# Walking Through a Minibinder Design Against a Vibrio DUF3718 Protein

The target is a DUF3718 domain-containing protein from Vibrio; DUF marks a domain of unknown function. The sequence used here may be one domain of it.

Target sequence: MGKIIISLLFLTNLSHANEMVNEYKKLSSDFIVEYIKGSDNAKEIALKQLDVDPSDSAALLRLSISLDDKQCKNIKNYYLELGSENEIQDISRAIIQRRCHFK

The site is built mostly from helices. One part is the greasy stretch near the start of the chain, from Ile5 to Leu14. Beside it lie Tyr24 and Lys25, the segment from Ser28 to Ile36, and Ala58, Leu61, Arg62 and Ile65. The last part runs from Glu87 to Arg99. The surface is therefore largely oily, but it also carries acids (Glu87, Asp90) and bases (Lys25, Arg62, Arg98, Arg99).

The binder is an 86-residue minibinder with three helices. In the starting design, helices 2 and 3 and the loop before helix 2 face the target.

Starting design: MRRRRRRVLRRIIRADRMLKSLYRRARRRATEEERGAVRRFHRFLQRLIYEILYRYEEEEESVEVLEEELDELYTLLFFLYFYFSS

Co-folded model of the target and the binder:
């Protein structure tokens, strides 16, 4: 979590970094709204964030709790390549394993 | 100034209390496969709370940075709550 925030602040100049951070924060806020509503858009937001950065542990967590059974075959190859590089990824992987009944 | 900083401390304390409650629930609800990851995630969140508190005590860290870190922490507590609430 803290590593991702620090990386965003160091990688871009101030005005460009602000635009990228604001867009990311908006998507993350939209996820919460859509998730509480039970909307399929919640998982689409998480997938969009992972498409931009497959190593985004927060987006992986968002996917893990918003995924439904219908999507499990679509993410199986991605799941098989997941490691356990940090605690957020660790819990996200366990949630996906349980929800999709992966071995 | 002092009011905003005092609110940061209250939010840290509340986060600690929430985590204890959420972890008790998660332990009861987690499958065998989830149990190790849940335990490691709990320790991670505890460590994050202690790090925020430590920086709060140092007084050199800006209130704005601490507030951002608390927002991230509460997002993680939100996910823990909703996944294990049923």

Every structure here, and every verdict on binding, was computed from models; nothing was measured at the bench. In each round, one or two mutations were made to the parent, meaning the best design so far, and the result was compared with that parent.

Round 1. After Arg47→Leu + Phe78→Leu, the binder was predicted to bind more loosely than the parent. In the starting model, Arg47 on helix 2 formed a salt bridge with the target's Glu87, and Phe78 on helix 3 lay against the target's Ile32. The variant's predicted placement was too uncertain to show what replaced those contacts. Leucine has no charge to pair with Glu87 and is smaller than phenylalanine, so either change could plausibly have hurt, and the pair cannot be separated. The starting design remained the parent.

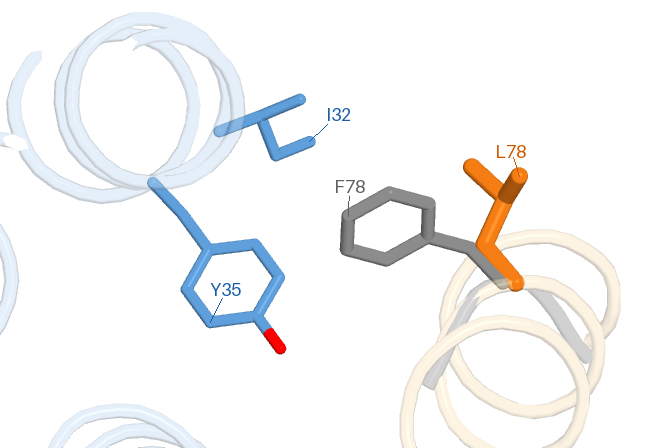
Close-up of Phe78→Leu laid onto the parent's pose, with the old side chain in gray, the new one in orange, and the target's Ile32 and Tyr35 in blue. Each close-up shows one of several predicted models, with close polar atoms joined by dashes; the text follows the consensus of the predictions, so the two can differ.

Round 2. In the presence of Ala37→Lys + Leu76→Phe, binding to the target appeared diminished in the predictions. Ala37, on helix 2, had rested on the target's Asp90 and Ile91, while Leu76, on helix 3, had touched Ile88. No reliable arrangement emerged for the variant, so its contacts are unknown. Both new side chains are larger than the old ones, and a likely reason is that they did not fit where smaller ones had. Lysine's charge could in principle have suited Asp90, but any such benefit did not carry the pair. The parent was unchanged.

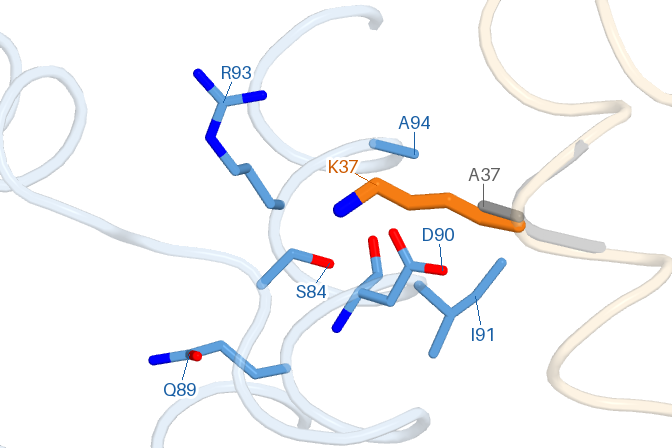
Close-up of Ala37→Lys laid onto the parent's pose, with the target's Ser84, Gln89, Asp90, Ile91, Arg93 and Ala94.

Round 3. If the binder is given Leu76→Glu, it will likely bind the target worse. This mutation was made alone, so the predicted loss belongs to it. Leu76 had offered an oily side chain to the target's Ile88; glutamate put a negative charge there instead, which probably suits a greasy neighbor poorly. The model did not settle on a dependable pose, so the new surroundings of Glu76 cannot be described. Leu76 stayed in the parent.

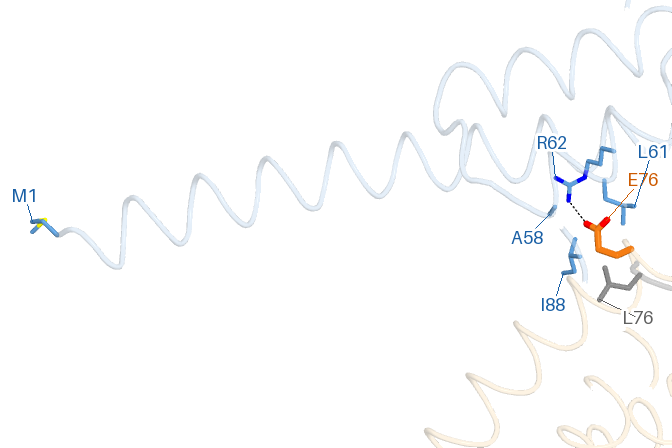
Close-up of Leu76→Glu, with the target's Met1, Ala58, Leu61, Arg62 and Ile88.

Round 4. The Ala37→Asn + Phe44→Arg substitution was predicted to reduce affinity for the target. Ala37 had sat against Asp90 and Ile91, and Phe44, also on helix 2, against Glu87 and Ile88. Arginine could have answered the charge of Glu87, but it gave up the aromatic ring that covered Ile88, which may have cost more. That remains a guess, since the variant's position on the target was poorly defined and two residues had changed. Neither mutation was carried forward.

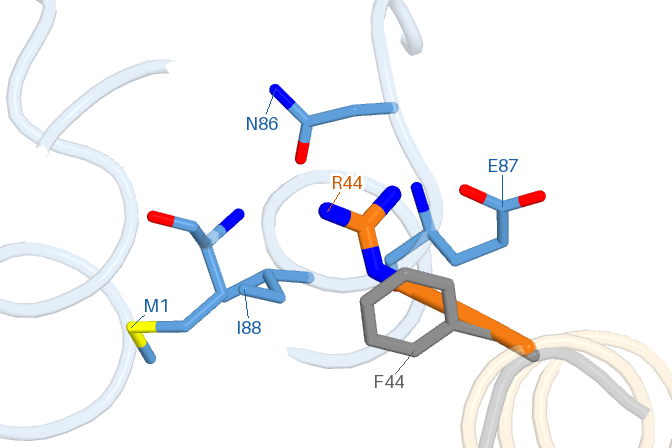
Close-up of Phe44→Arg laid onto the parent's pose, with the target's Met1, Asn86, Glu87 and Ile88.

Round 5. It would seem that Thr75→Asn + Phe82→Tyr left predicted affinity for the target higher. Both residues are on helix 3. Phe82 had touched the target's Tyr35; Tyr82 kept that contact and added Ile36. Thr75 had no steady contact, and Asn75 made only a marginal one with Ile32. Nearby, the target's Phe31 was now met by the binder's Phe78 rather than Phe79. Tyrosine keeps the aromatic ring while adding a polar group, which may suit this mixed patch, though the two mutations were not tested apart. Both entered the new parent.

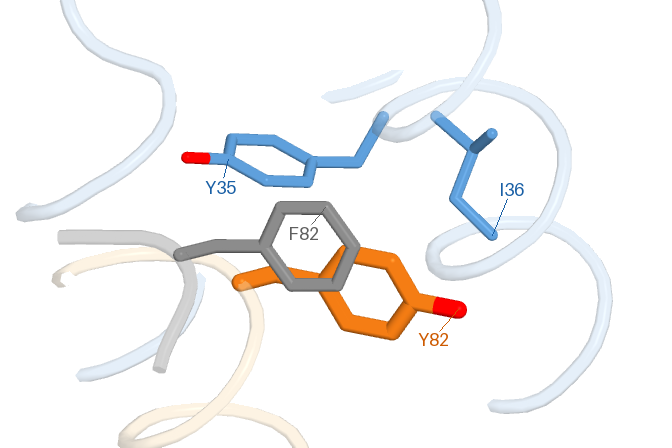
Close-up of Phe82→Tyr, with the target's Tyr35 and Ile36.

Round 6. Variant Glu34→Asp + Glu69→Asp behaved as a badly compromised binder in the predictions. Glu34, on helix 2, had both lain against the target's Arg98 and formed a salt bridge with it. Glu69, on helix 3, had only grazed Ile6 and Phe10. Aspartate keeps the negative charge but is one carbon shorter, so reach may have mattered. With no trustworthy pose for the variant, this could not be checked, nor could the loss be assigned to one mutation. The parent from round 5 stood.

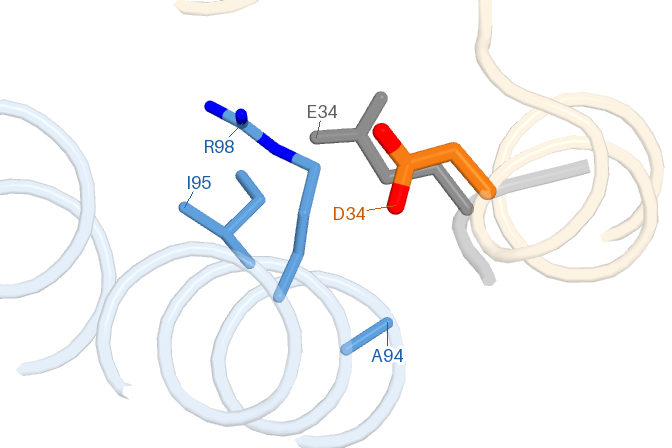
Close-up of Glu34→Asp laid onto the parent's pose, with the target's Ala94, Ile95 and Arg98.

Round 7. After Thr31→Arg, the binder was predicted to bind tighter. Position 31 is in the loop before helix 2. Threonine had touched the target's Arg98, and arginine still did, even though this brought two positive charges close together. The binder's Glu33 also came to rest on Arg98. The longer side chain offers more surface for contact, and the acids nearby may soften the repulsion; that is an inference, but the predicted gain itself belongs to this single mutation. Arg31 joined the parent.

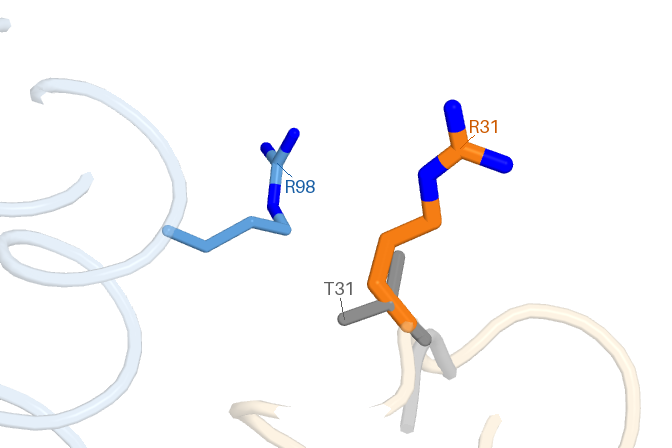
Close-up of Thr31→Arg, with the target's Arg98.

Round 8. In the presence of Glu34→Leu + Phe79→Tyr, binding to the target appeared greatly diminished by prediction. Glu34 had paired with Arg98, and leucine cannot form that salt bridge. Phe79, on helix 3, had rested on the target's Leu61, Arg62 and Ile65; tyrosine would bring a polar group to this mostly oily spot. Either change might explain the drop, but the modelled complex was too unsettled to tell. The parent kept Glu34 and Phe79.

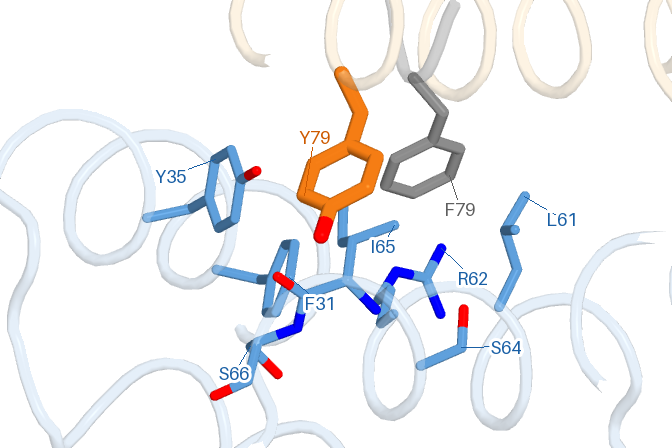
Close-up of Phe79→Tyr laid onto the parent's pose, with the target's Phe31, Tyr35, Leu61, Arg62, Ser64, Ile65 and Ser66.

Round 9. If the binder is given Glu68→Asp + Phe79→Ile, it will likely bind the target much better. On helix 3, Asp68 kept the salt bridge that Glu68 had made with the target's Lys25 and also touched Leu9. Ile79 still covered Leu61 and Ile65 but let go of Arg62. Elsewhere, Phe44 reached Leu11, Glu69 hydrogen-bonded to Ser7, and Asp71 formed a salt bridge with Lys25, while Leu76 moved off Ile88. A compact oily side chain at 79 may have let the helix settle more closely, but the pair was never split. Both mutations went into the new parent.

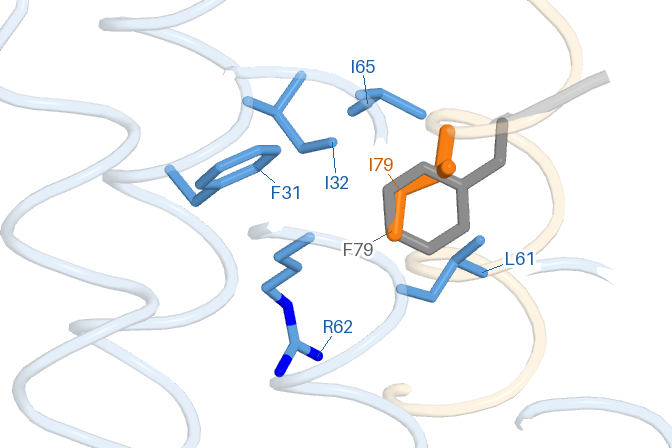
Close-up of Phe79→Ile, with the target's Phe31, Ile32, Leu61, Arg62 and Ile65.

Round 10. The Arg14→Glu + Glu34→Asp substitution was predicted to reduce affinity for the target sharply. Position 14, on helix 1, had no steady target contact before or after. Asp34 formed a salt bridge with Arg98, where Glu34 in this parent had only lain against it. Even so, Ala37 lost Asp90 and Ile91, and Glu72 lost Leu14; new contacts from Leu76 to Ala58 and from Leu80 to Leu61 did not make up for this. The shorter acid may have shifted helix 2, though Arg14→Glu could also have contributed. The parent was kept.

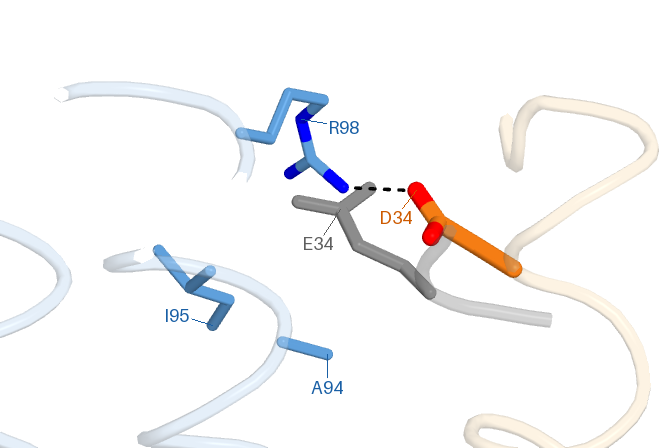
Close-up of Glu34→Asp, with the target's Ala94, Ile95 and Arg98.

Round 11. It would seem that Glu51→Leu + Tyr82→Asn left predicted affinity for the target far lower. Glu51, on helix 2, had touched Ile5 and hydrogen-bonded to the backbone of Ile6; Leu51 kept only a faint contact with Ile5. Tyr82 had covered Ile32, Tyr35 and Ile36, whereas Asn82 met Tyr35 alone. Phe44 also lost Leu11, and Glu72 lost Leu8 and Thr12, against one gain, Leu80 on Leu61. A lost hydrogen bond and a lost aromatic ring are both reasonable suspects. Neither mutation was kept.

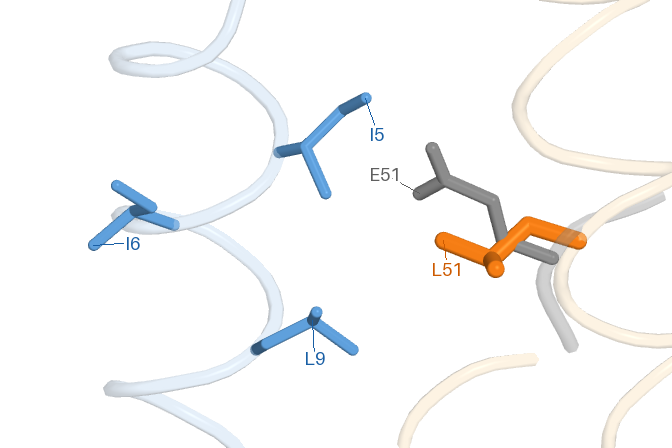
Close-up of Glu51→Leu, with the target's Ile5, Ile6 and Leu9.

Round 12. Variant Glu34→Asp behaved as a severely compromised binder in the predictions. Here the mutation stood alone, so the large loss is its own. The contacts explain it only partly: Asp34 gained a salt bridge with Arg98, while Ala37 lost Asp90 and Glu72 lost Thr12 and Leu14. The shorter side chain perhaps bought its charge pair by pulling neighbors out of place. Glu34 stayed in the parent.

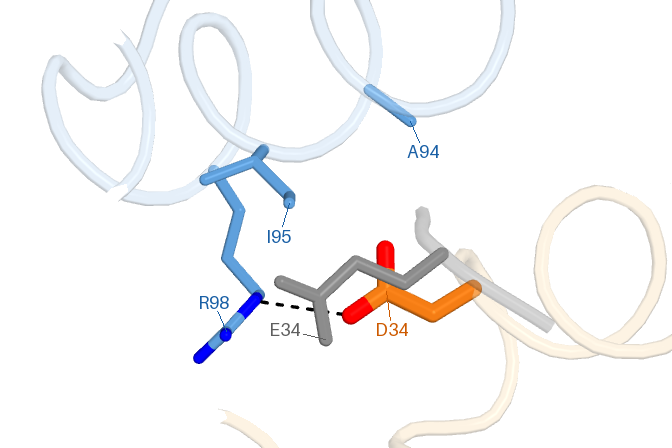
Close-up of Glu34→Asp as a single mutation, with the target's Ala94, Ile95 and Arg98.

Round 13. After Phe44→Leu + Glu69→Leu, the binder was predicted to bind much more loosely. Phe44 had filled a spot among Ile6, Leu11, Glu87 and Ile88, and Glu69 had hydrogen-bonded to Ser7 and touched Leu9. Leucine is oily but smaller than phenylalanine, and at 69 it cannot make the hydrogen bond. Either loss could matter, but the variant had no well-defined pose and the effects were not separated. The parent did not change.

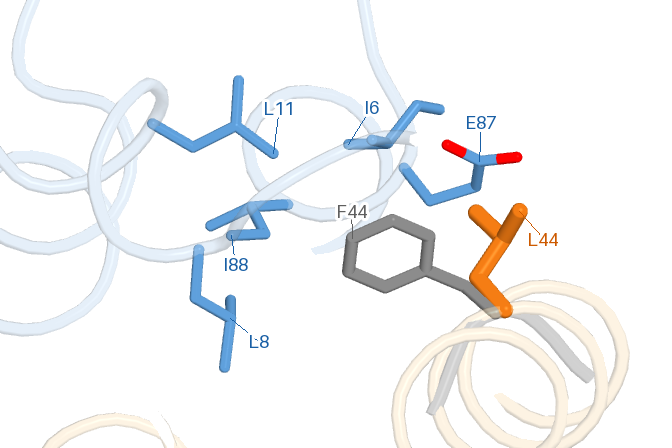
Close-up of Phe44→Leu laid onto the parent's pose, with the target's Ile6, Leu8, Leu11, Glu87 and Ile88.

Round 14. In the presence of Glu59→Gly, binding to the target appeared unaffected, at least by prediction. Position 59 is in the loop between helices 2 and 3 and had no steady target contact with either residue. Removing a side chain that faces no partner would be expected to change little. The parent kept Glu59.

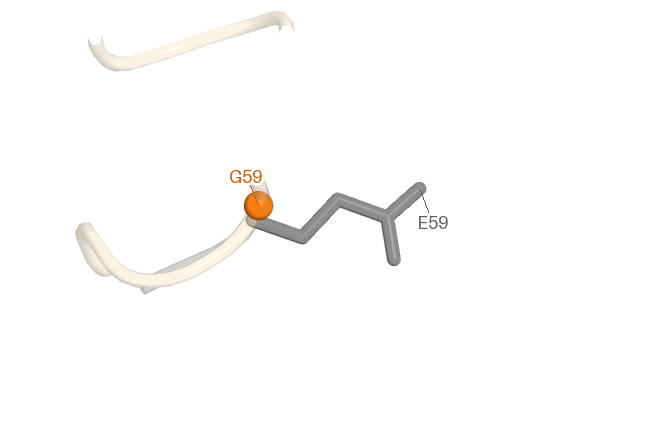
Close-up of Glu59→Gly, with no target residue near enough to be drawn.

Round 15. If the binder is given Ser21→Arg + Glu34→Asp, it will likely bind the target far worse. Position 21, on helix 1, made no steady contact in either form. Asp34 again paired with Arg98, but Arg31 lost its contact with that residue and Ala37 lost Asp90 and Ile91. Phe41 gained Leu61 and Phe78 gained Ile36. The result matches that of Glu34→Asp alone, so Ser21→Arg evidently offered no rescue. The parent remained in place.

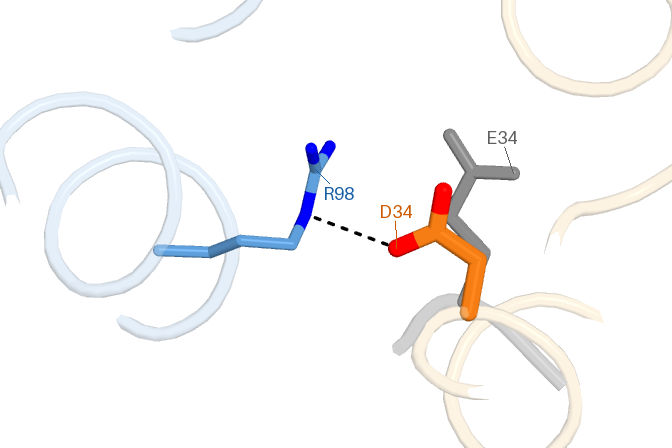
Close-up of Glu34→Asp, with the old binder laid onto the new pose and the target's Arg98.

Round 16. The Glu34→Asp + Glu58→Arg substitution was predicted to reduce affinity for the target by a wide margin. Position 58, near the end of helix 2, touched nothing steadily before or after. Asp34 formed its salt bridge with Arg98, yet Phe44 lost Leu11 and Glu72 lost Leu8 and Thr12. Ala37 was not among the losses this time, so no single broken contact accounts for every Asp34 result. The mutations were not carried forward.

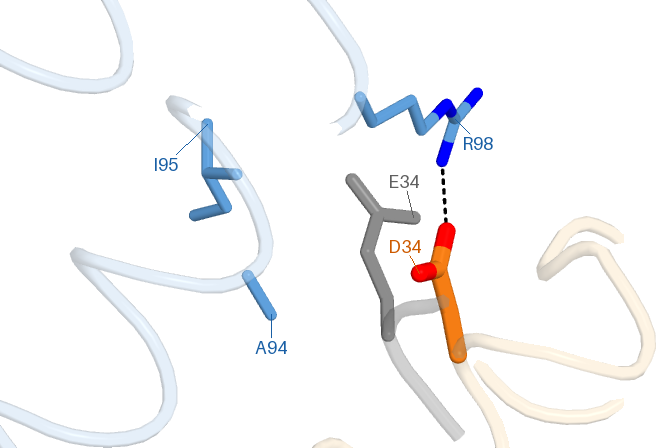
Close-up of Glu34→Asp, with the target's Ala94, Ile95 and Arg98.

The best design overall was therefore the one from round 9. It differs from the start by Thr31→Arg + Glu68→Asp + Thr75→Asn + Phe79→Ile + Phe82→Tyr, and it was predicted to bind far better than the starting design.

Final design: MRRRRRRVLRRIIRADRMLKSLYRRARRRAREEERGAVRRFHRFLQRLIYEILYRYEEEEESVEVLEDELDELYNLLFILYYYFSS

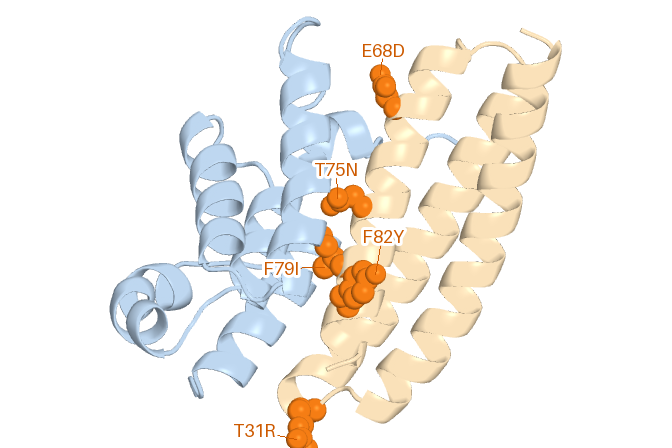
The whole final complex, with the target in pale blue, the binder in pale orange, and the side chains that differ from the start as orange spheres.

What does this target want from a binder? The predictions favor an oily face on helices 2 and 3, edged with well-placed charges. On helix 2, Phe44 sits among Ile6, Leu11, Glu87 and Ile88; arginine and leucine there both came with losses, though always beside a second mutation. Ala37 lies against Asp90 and Ile91, and the larger lysine and asparagine fared poorly, again only in pairs. On helix 3, position 76 favors leucine: glutamate alone was worse, and phenylalanine was worse in company. Isoleucine at 79 and tyrosine at 82 were part of predicted gains, but neither was tested alone.

Polar side chains matter where they have partners. Acids at 68 and 71 answer Lys25, Glu72 pairs with Arg62, Arg40 pairs with Asp90, and Glu51 and Glu69 hydrogen-bond near the start of the target chain. Around Arg98, the clearest lessons come from single mutations: arginine at 31 helped despite its like charge, and glutamate at 34 should not be shortened to aspartate, even though aspartate forms a salt bridge in the models.

The predictions advise against placing a negative charge in the oily contact at 76, and against judging a mutation by one new salt bridge while its neighbors lose their hold. Position 59 looks free to vary. Positions 14, 21 and 58 also lie away from the target, but they were changed only alongside Glu34→Asp, so their own effects remain unknown.